Mutations in an antibody Fv directed at a CdiI immunity protein

The binder covered a charged loop and its flanking helices on a CdiI immunity protein domain-containing protein from Actinomycetes. The structures and effects described here come from computational prediction and may differ from real binding.

Target sequence: MDMEKLQYLAQAYFHQDYDLETEEPIQILMEFRDGEPPEAVEELRGAMERVLSSDLREEELAALWLDRAGACYDPRQDGMEMSFWFRRMLDTLL

Starting Fv: VH: QVQLVQSGAEVKKPGSSVKVSCKASGGSFSRSRIGWVRQAPGQGLEWMGVIIIILDLTDYPQRFQGRVTITADESTATAYMELRSLRSDDTAVYYCARRDFGIRSDYAFEYWGQGTLVTVSS VL: DIQMTQSPSSLSASVGDRVTITCRASDMIKNYLNWYQHKPGEAPKLLIYSASSLHTGVPSRFSGSGSGTDFTLTINNLQPEDFATYYCQQSFLLPYSFGGGTKVEIK

Co-folded model of the target and the binder:
């Protein structure tokens, strides 16, 4: 499975207590970007590019992020489409 | 035009494994989903799982979790389904099915292989 | 996992009849419901996708309707080639799942 970095991000950074440290979920991704090795960031960016080009619809993206990857943050609670959240994450990993 | 050709019929003993191949031609194999479906004698169609090839992502129903493995080889445009620990009630015709990225069928499987009979008997 | 309940399990009909098959999802699936026709010795054929859209080449006597959890396949003016087993399938969330099938038999 080439989604290992997405799973790592979701479980290690977007864990059950993710919201104790920040009110801005995108800042959690910035911590990954700034703290992890460059090759891990590049692998995550590549995985997100493939996800966004894979013809997954909103409910499948939610299942990928919440269920398969195991993130505890649900962007839809903020009124955000899952595709928008993935694009925002991808853009942040520049 | 998209075409799916499956490997030939197999006779297997209980406890063994079977690996059925599904060779695709036409379209973009990497931008497709390959699903596997079986039909046991006198039974309905049963979903076994899928691979979303560009993601190398597999998904299986709970009853097959741990027994089935679906893989794909992009260099040969071939998908595989392996079913382990075979039992007599695994006797069925096994189909591969394909959905290509960006077509009008909205996650439906419009292309099907010819089927592969797997018989499990002692 | 989402379960699909199909009814009836079988029906008998004559050429020219209108038949109706229903499919119910155990959870909300919007319009991500597909219908397949399956005849012995052949691979399944896609008839309808997205609850109501006819696949290329499918005769207009086939129609699908519904959304959410309740769906219907209707065959008007039943023809000899329509005697087959029909399956609904949800494609809303993985793992996908089929209904139990409806066998349409000649009366």
């Amino acid at each position: 499975m080439d989604m290992e970095k997405l799973q790592y991000l979701a479980q290690a950074y977007f864990h059950q207590d993710y919201d104790l440290e920040t009110e801005e979920p995108i800042q959690i991704l910035m911590e990954f970007r700034d703290g992890e090795p460059p090759e891990a960031v590049e692998e995550l960016r590549g995985a997100m590019e493939r996800v966004l080009s894979s013809d997954l619809r909103e409910e499948e993206l939610a299942a990928l992020w919440l269920d398969r990857a195991g993130a505890c943050y649900d962007p839809r609670q903020d009124g955000m489409e899952m595709s928008f959240w993935f694009r925002r994450m991808l853009d942040t990993l520049l | 035009q998209v075409q799916l050709v499956q490997s030939g019929a197999e006779v297997k003993k209980p406890g063994s494994s079977v690996k059925v191949s599904c060779k695709a031609s036409g379209g973009s194999f990497s931008r497709s989903r390959i699903g596997w479906v079986r039909q046991a004698p006198g039974q309905g169609l049963e979903w076994m799982g899928v691979i979303i090839i560009i993601l190398d992502l597999t998904d299986y129903p709970q009853r097959f979790q741990g027994r089935v493995t679906i893989t794909a080889d992009e260099s040969t445009a071939t998908a595989y389904m392996e079913l382990r620990s075979l039992r007599s009630d695994d006797t069925a015709v096994y189909y591969c099915a394909r959905r290509d990225f960006g077509i009008r069928s909205d996650y439906a499987f419009e292309y099907w292989g010819q089927g592969t009979l797997v018989t499990v008997s002692s | 996992d989402i379960q699909m309940t199909q009814s009836p399990s079988s029906l008998s009909a004559s050429v020219g009849d209108r038949v109706t098959i229903t499919c119910r999802a155990s959870d909300m699936i919007k319009n991500y419901l597909n219908w397949y026709q399956h005849k012995p010795g052949e691979a399944p054929k896609l008839l309808i996708y997205s609850a109501s859209s006819l696949h290329t080449g499918v005769p207009s006597r086939f129609s699908g309707s519904g959304s959410g959890t309740d769906f219907t396949l209707t065959i008007n003016n039943l023809q000899p080639e329509d005697f087959a087993t029909y399956y609904c399938q949800q494609s809303f969330l993985l793992p996908y799942s089929f209904g139990g099938g409806t066998k349409v038999e000649i009366k």

Binder residues are labelled HC (heavy chain) or LC (light chain) and numbered sequentially along each chain; unlabelled residues belong to the target. The covered loop ran from S54 to R57, with R50, V51 and S53 on one side and E59, E60 and R68 on the other. Each variant was made from the best design so far, called the template.

(1) Per the model, binding after LC K30S and LC Y96R moved downward from the starting design. LC K30 had formed a salt bridge with E59, and LC Y96 a hydrogen bond with E60. The variant could not be placed reliably on the target, so its contacts were unknown.

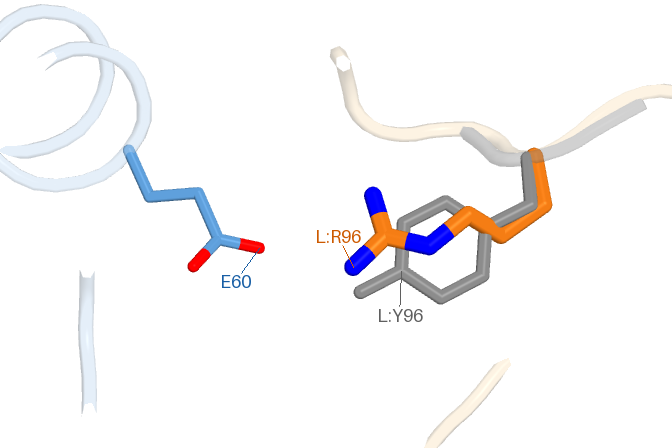
LC Y96R near E60, laid onto the earlier pose, with the old side chain gray, the new one orange and target residues blue. Dashes in these pictures mark polar contacts in a single prediction; the description keeps to bonds found in a majority of the models.

(2) For the HC I54N variant, predicted binding grew stronger, and it became the template. In CDR-H2, isoleucine had rested against S54, whereas asparagine hydrogen-bonded to S53 and S54. An amide probably suited these polar serines better, even though LC Y96 lost its bond to E60 and HC Y107 its packing on R57.

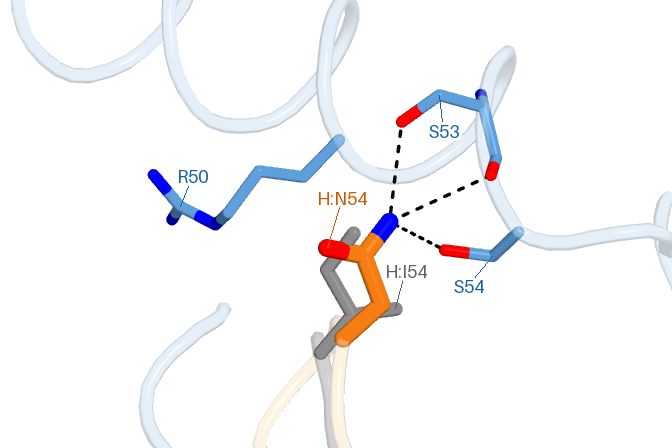
HC I54N with R50, S53 and S54.

(3) HC R99Y with LC L94F greatly improved modelled binding, and both were carried forward. In CDR-H3, HC R99 had sat near the likewise positive R57; tyrosine removed that potential repulsion and hydrogen-bonded to D55. HC F101 and HC Y107 also gained contacts with the target loop. In CDR-L3, LC L94 had grazed R68, and phenylalanine made no consistent contact. This variant alone could not apportion the credit.

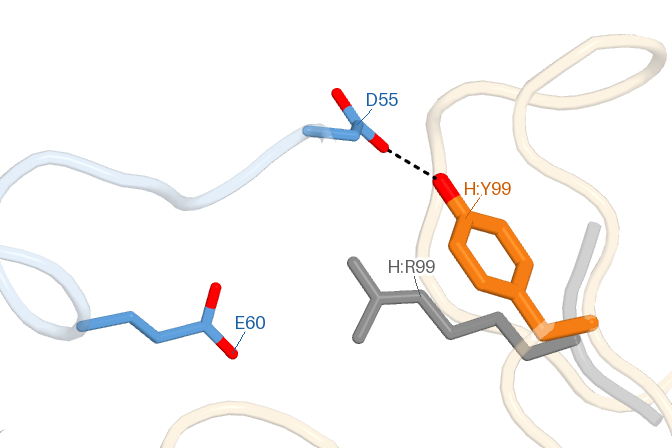
HC R99Y with D55 and E60.

(4) With HC E110Q in place, expected binding was about the same as for the template, which was retained. Neither side chain at this CDR-H3 position held a contact with the target. Hydrogen bonds appeared from HC R31 to S53, HC G102 to D55 and HC Y107 to R57, while HC N54 lost its bond to S53.

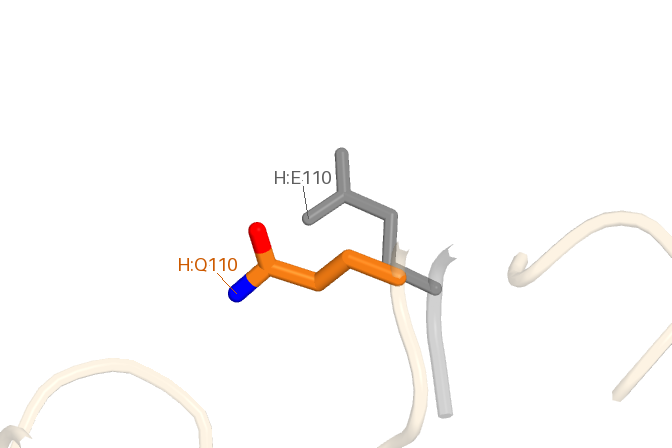
HC E110Q, with no target residue close enough to draw.

(5) Per the model, binding after LC F92H moved sharply downward, and the mutation was dropped. Histidine kept the backbone hydrogen bond to R57 and the packing against E59, but no longer lay against R57. A larger, more hydrophobic ring may fit this CDR-L3 site better, although the contact changes were modest for so large a loss.

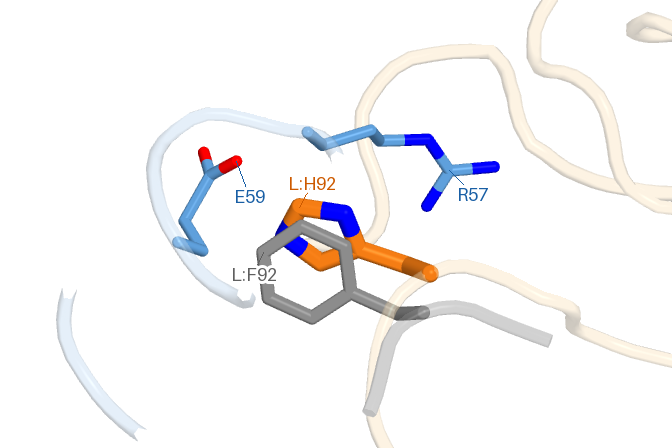
LC F92H with R57 and E59.

(6) For the HC I103Q and LC P95T variant, computed binding strengthened, giving a new template. Neither CDR3 position contacted the target consistently, before or after. LC F92 stopped packing on R57, and the three hydrogen bonds gained in variant 4 appeared again. Because they had brought no benefit there, the contacts did not explain this improvement.

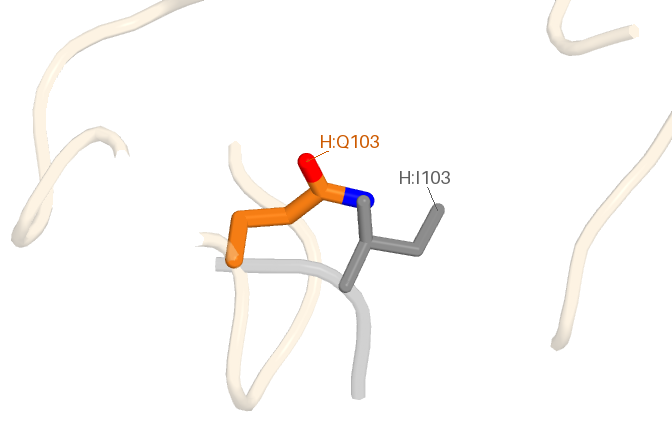
HC I103Q, with the old binder laid onto the new pose and no target residue close enough to draw.

(7) HC T58I with LC S91N worsened predicted binding and was not kept. Both positions preserved their backbone hydrogen bonds, to R68 and R57 respectively. Despite new bonds elsewhere, HC F101, HC G102 and HC Y107 each lost a contact with the target loop, suggesting that CDR-H3 sat less well.

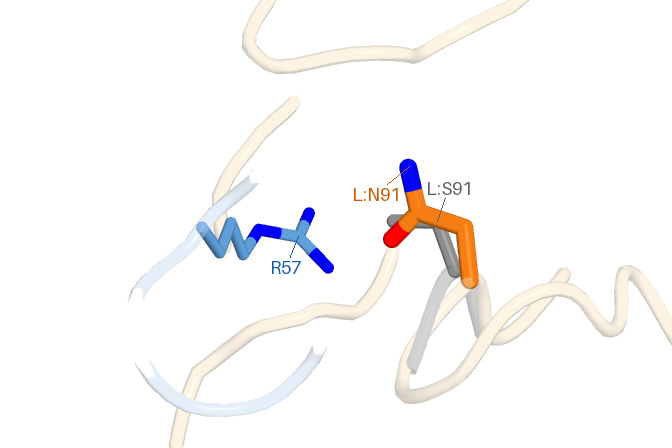
LC S91N with R57.

(8) With HC R31N and HC I52L in place, modelled binding matched that of the template, which stayed. The shorter asparagine lost the CDR-H1 arginine's hydrogen bond to the S53 backbone, and leucine, like isoleucine, only brushed L56. The bond to S53 thus seemed dispensable.

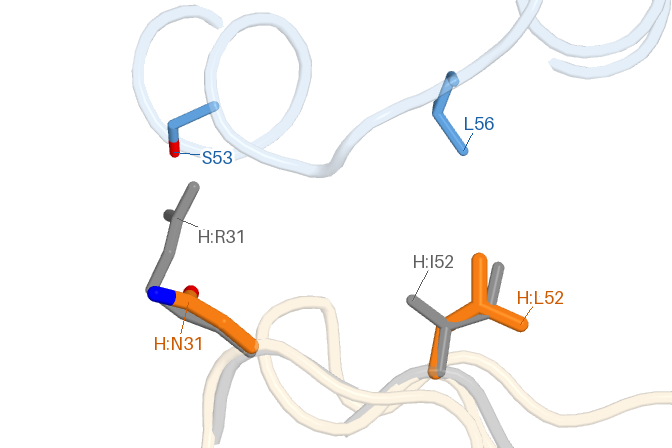
HC R31N and HC I52L with S53 and L56.

(9) Per the model, binding after the reversion LC F94L moved far downward, so phenylalanine stayed. In the current template its ring lay against E60, which leucine scarcely reached. Neighboring LC L93 also lost its packing on E59 and E60. The ring probably both covered E60 and held this part of CDR-L3 against the helix.

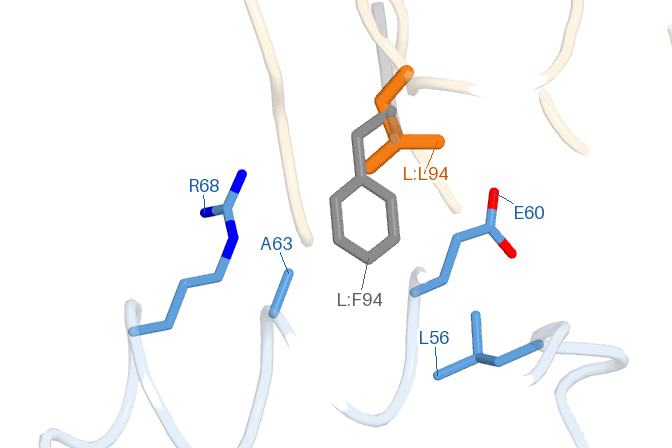
LC F94L with L56, E60, A63 and R68.

(10) For the LC S53N variant, the expected strength of binding persisted, and the template was unchanged. Neither residue at this CDR-L2 position engaged the target. HC R33 gained a hydrogen bond to the D55 backbone, without evident benefit.

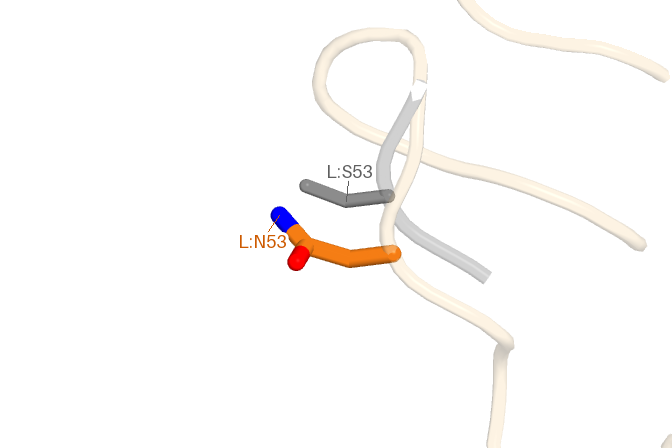
LC S53N, with no target residue close enough to draw.

(11) HC N54L with HC G102R worsened computed binding and was discarded. Leucine traded the hydrogen bond to S54 for packing on R50 and S53. Arginine lost the glycine's backbone bond to D55, and adjacent HC F101 left S54. Either mutation could have been responsible, although the result fitted a preference for a polar residue at HC position 54.

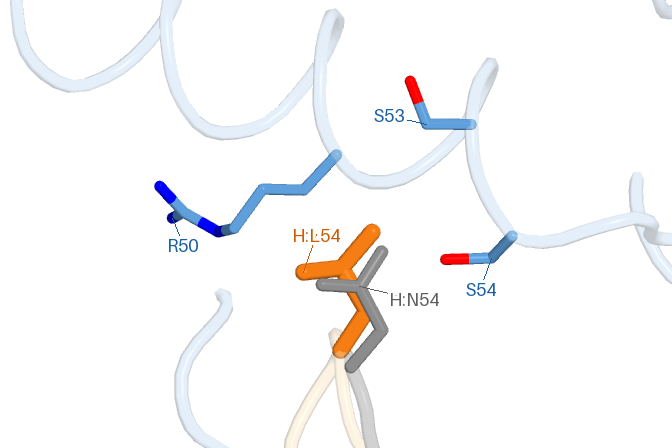
HC N54L with R50, S53 and S54.

(12) With HC I52M and LC F92P in place, predicted binding was much weaker than for the template, and neither was kept. Methionine packed on L56, which isoleucine had only brushed. Proline made glancing contacts with R57, E59 and E60, where phenylalanine had only grazed R57. The contacts explained little, but variant 5 made loss of the phenylalanine the likelier cause, perhaps through the shape of CDR-L3.

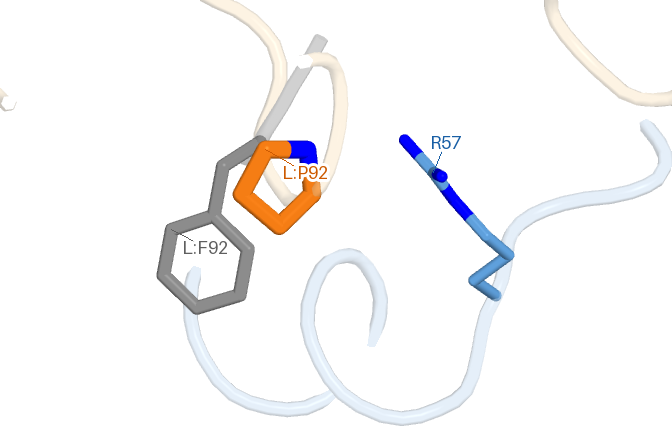
LC F92P with R57.

(13) Per the model, binding after HC R31D and LC F94L moved downward, leaving the template in place. Aspartate lost the bond to the S53 backbone. As in variant 9, leucine hardly reached E60, and LC L93 came away from E59 and E60. The reversion could account for the decline, though the contacts did not show why it was smaller here.

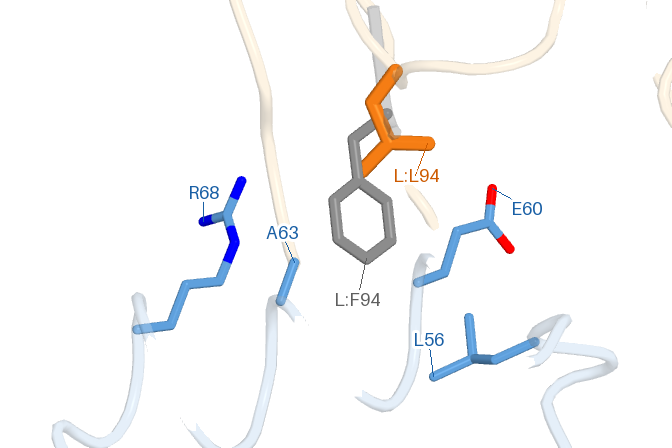
LC F94L with L56, E60, A63 and R68.

(14) For the HC L55F and LC K30R variant, modelled binding weakened, and it was set aside. Arginine preserved the CDR-L1 salt bridge with E59. Phenylalanine kept the leucine's contacts with R50 and V51 but exchanged S54 and L56 for D2, L6 and L64. The bulkier ring may have shifted the fit against the target loop, where HC Y107 lost its bond to R57, but it was not tested alone.

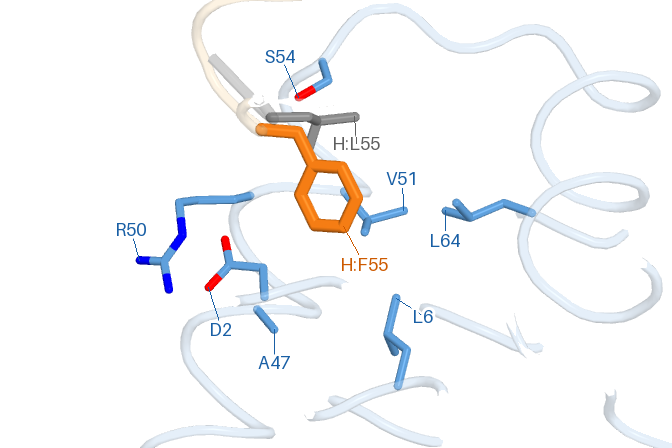
HC L55F with D2, L6, A47, R50, V51, S54 and L64.

(15) The reversion HC Y99R worsened expected binding, so tyrosine was retained. Arginine replaced the hydrogen bond to D55 with a salt bridge, but HC F101 lost its packing on S54 and HC Y107 its packing on D55. Tyrosine probably supported these aromatic neighbors better, while placing no positive charge near R57.

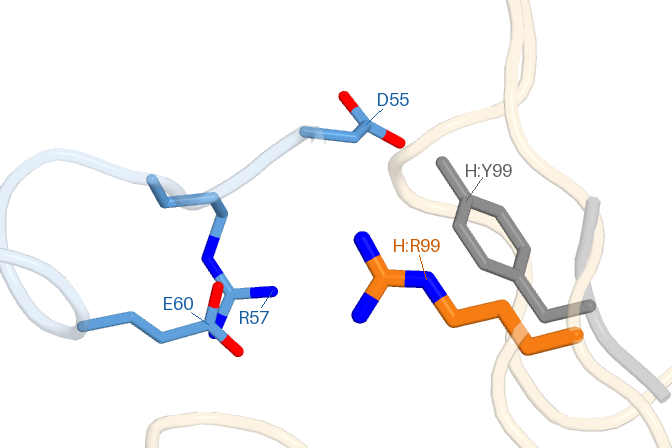
HC Y99R with D55, R57 and E60.

(16) With HC Y99R and LC S91D in place, predicted binding was about level with the template, which was kept. Arginine again paired with D55. Aspartate retained the serine's backbone bond to R57 and added a salt bridge to it. Comparison with variant 15 suggested that this negative charge offset the cost of the arginine.

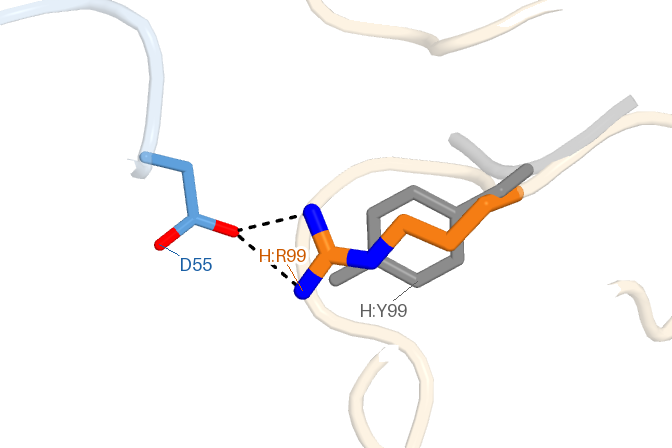
HC Y99R with D55.

(17) Per the model, binding after HC N54D and LC Y32K moved downward, and both were dropped. Aspartate kept the hydrogen bond to S54. LC Y32 had lain against R57 and E59 and hydrogen-bonded to E59; lysine lost the E59 contacts and brought a positive charge beside R57. Repulsion was a plausible cause, though the mutations were not separated.

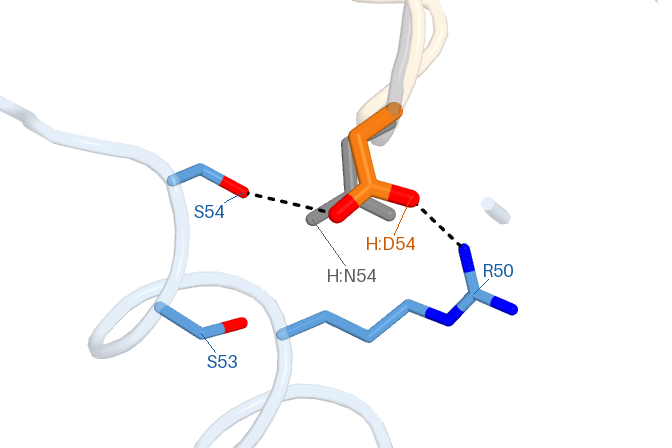
HC N54D with R50, S53 and S54.

The best design was variant 6, carrying HC I54N, R99Y and I103Q with LC L94F and P95T. Its interface was modelled with confidence, and it was predicted to bind far better than the starting Fv.

Final Fv: VH: QVQLVQSGAEVKKPGSSVKVSCKASGGSFSRSRIGWVRQAPGQGLEWMGVIIINLDLTDYPQRFQGRVTITADESTATAYMELRSLRSDDTAVYYCARYDFGQRSDYAFEYWGQGTLVTVSS VL: DIQMTQSPSSLSASVGDRVTITCRASDMIKNYLNWYQHKPGEAPKLLIYSASSLHTGVPSRFSGSGSGTDFTLTINNLQPEDFATYYCQQSFLFTYSFGGGTKVEIK

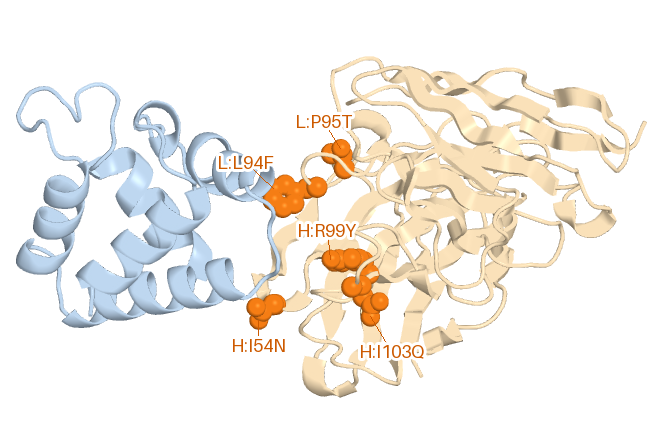
The final complex, with the target pale blue, the binder pale orange and side chains that differ from the start as orange spheres.

Overall, the predictions favored polar and aromatic side chains around the target's S54–E60 stretch. The clearest preferences were an amide at HC 54 for S54, a tyrosine at HC 99 for D55, and phenylalanines at LC 92, near R57, and LC 94, over E60. HC F101, HC Y107 and LC Y32 added aromatic packing, and HC L55 supplied a mid-sized hydrophobic contact with V51 and L56. Salt bridges joined HC R33 to E60, HC D59 to R68, HC D106 to R57 and LC K30 to E59, although none was tested alone.

The predictions argued against replacing either CDR-L3 phenylalanine or placing an uncompensated positive charge near R57, and more tentatively against extra bulk at HC 55 or HC 102. Additional contacts did not by themselves make a better design.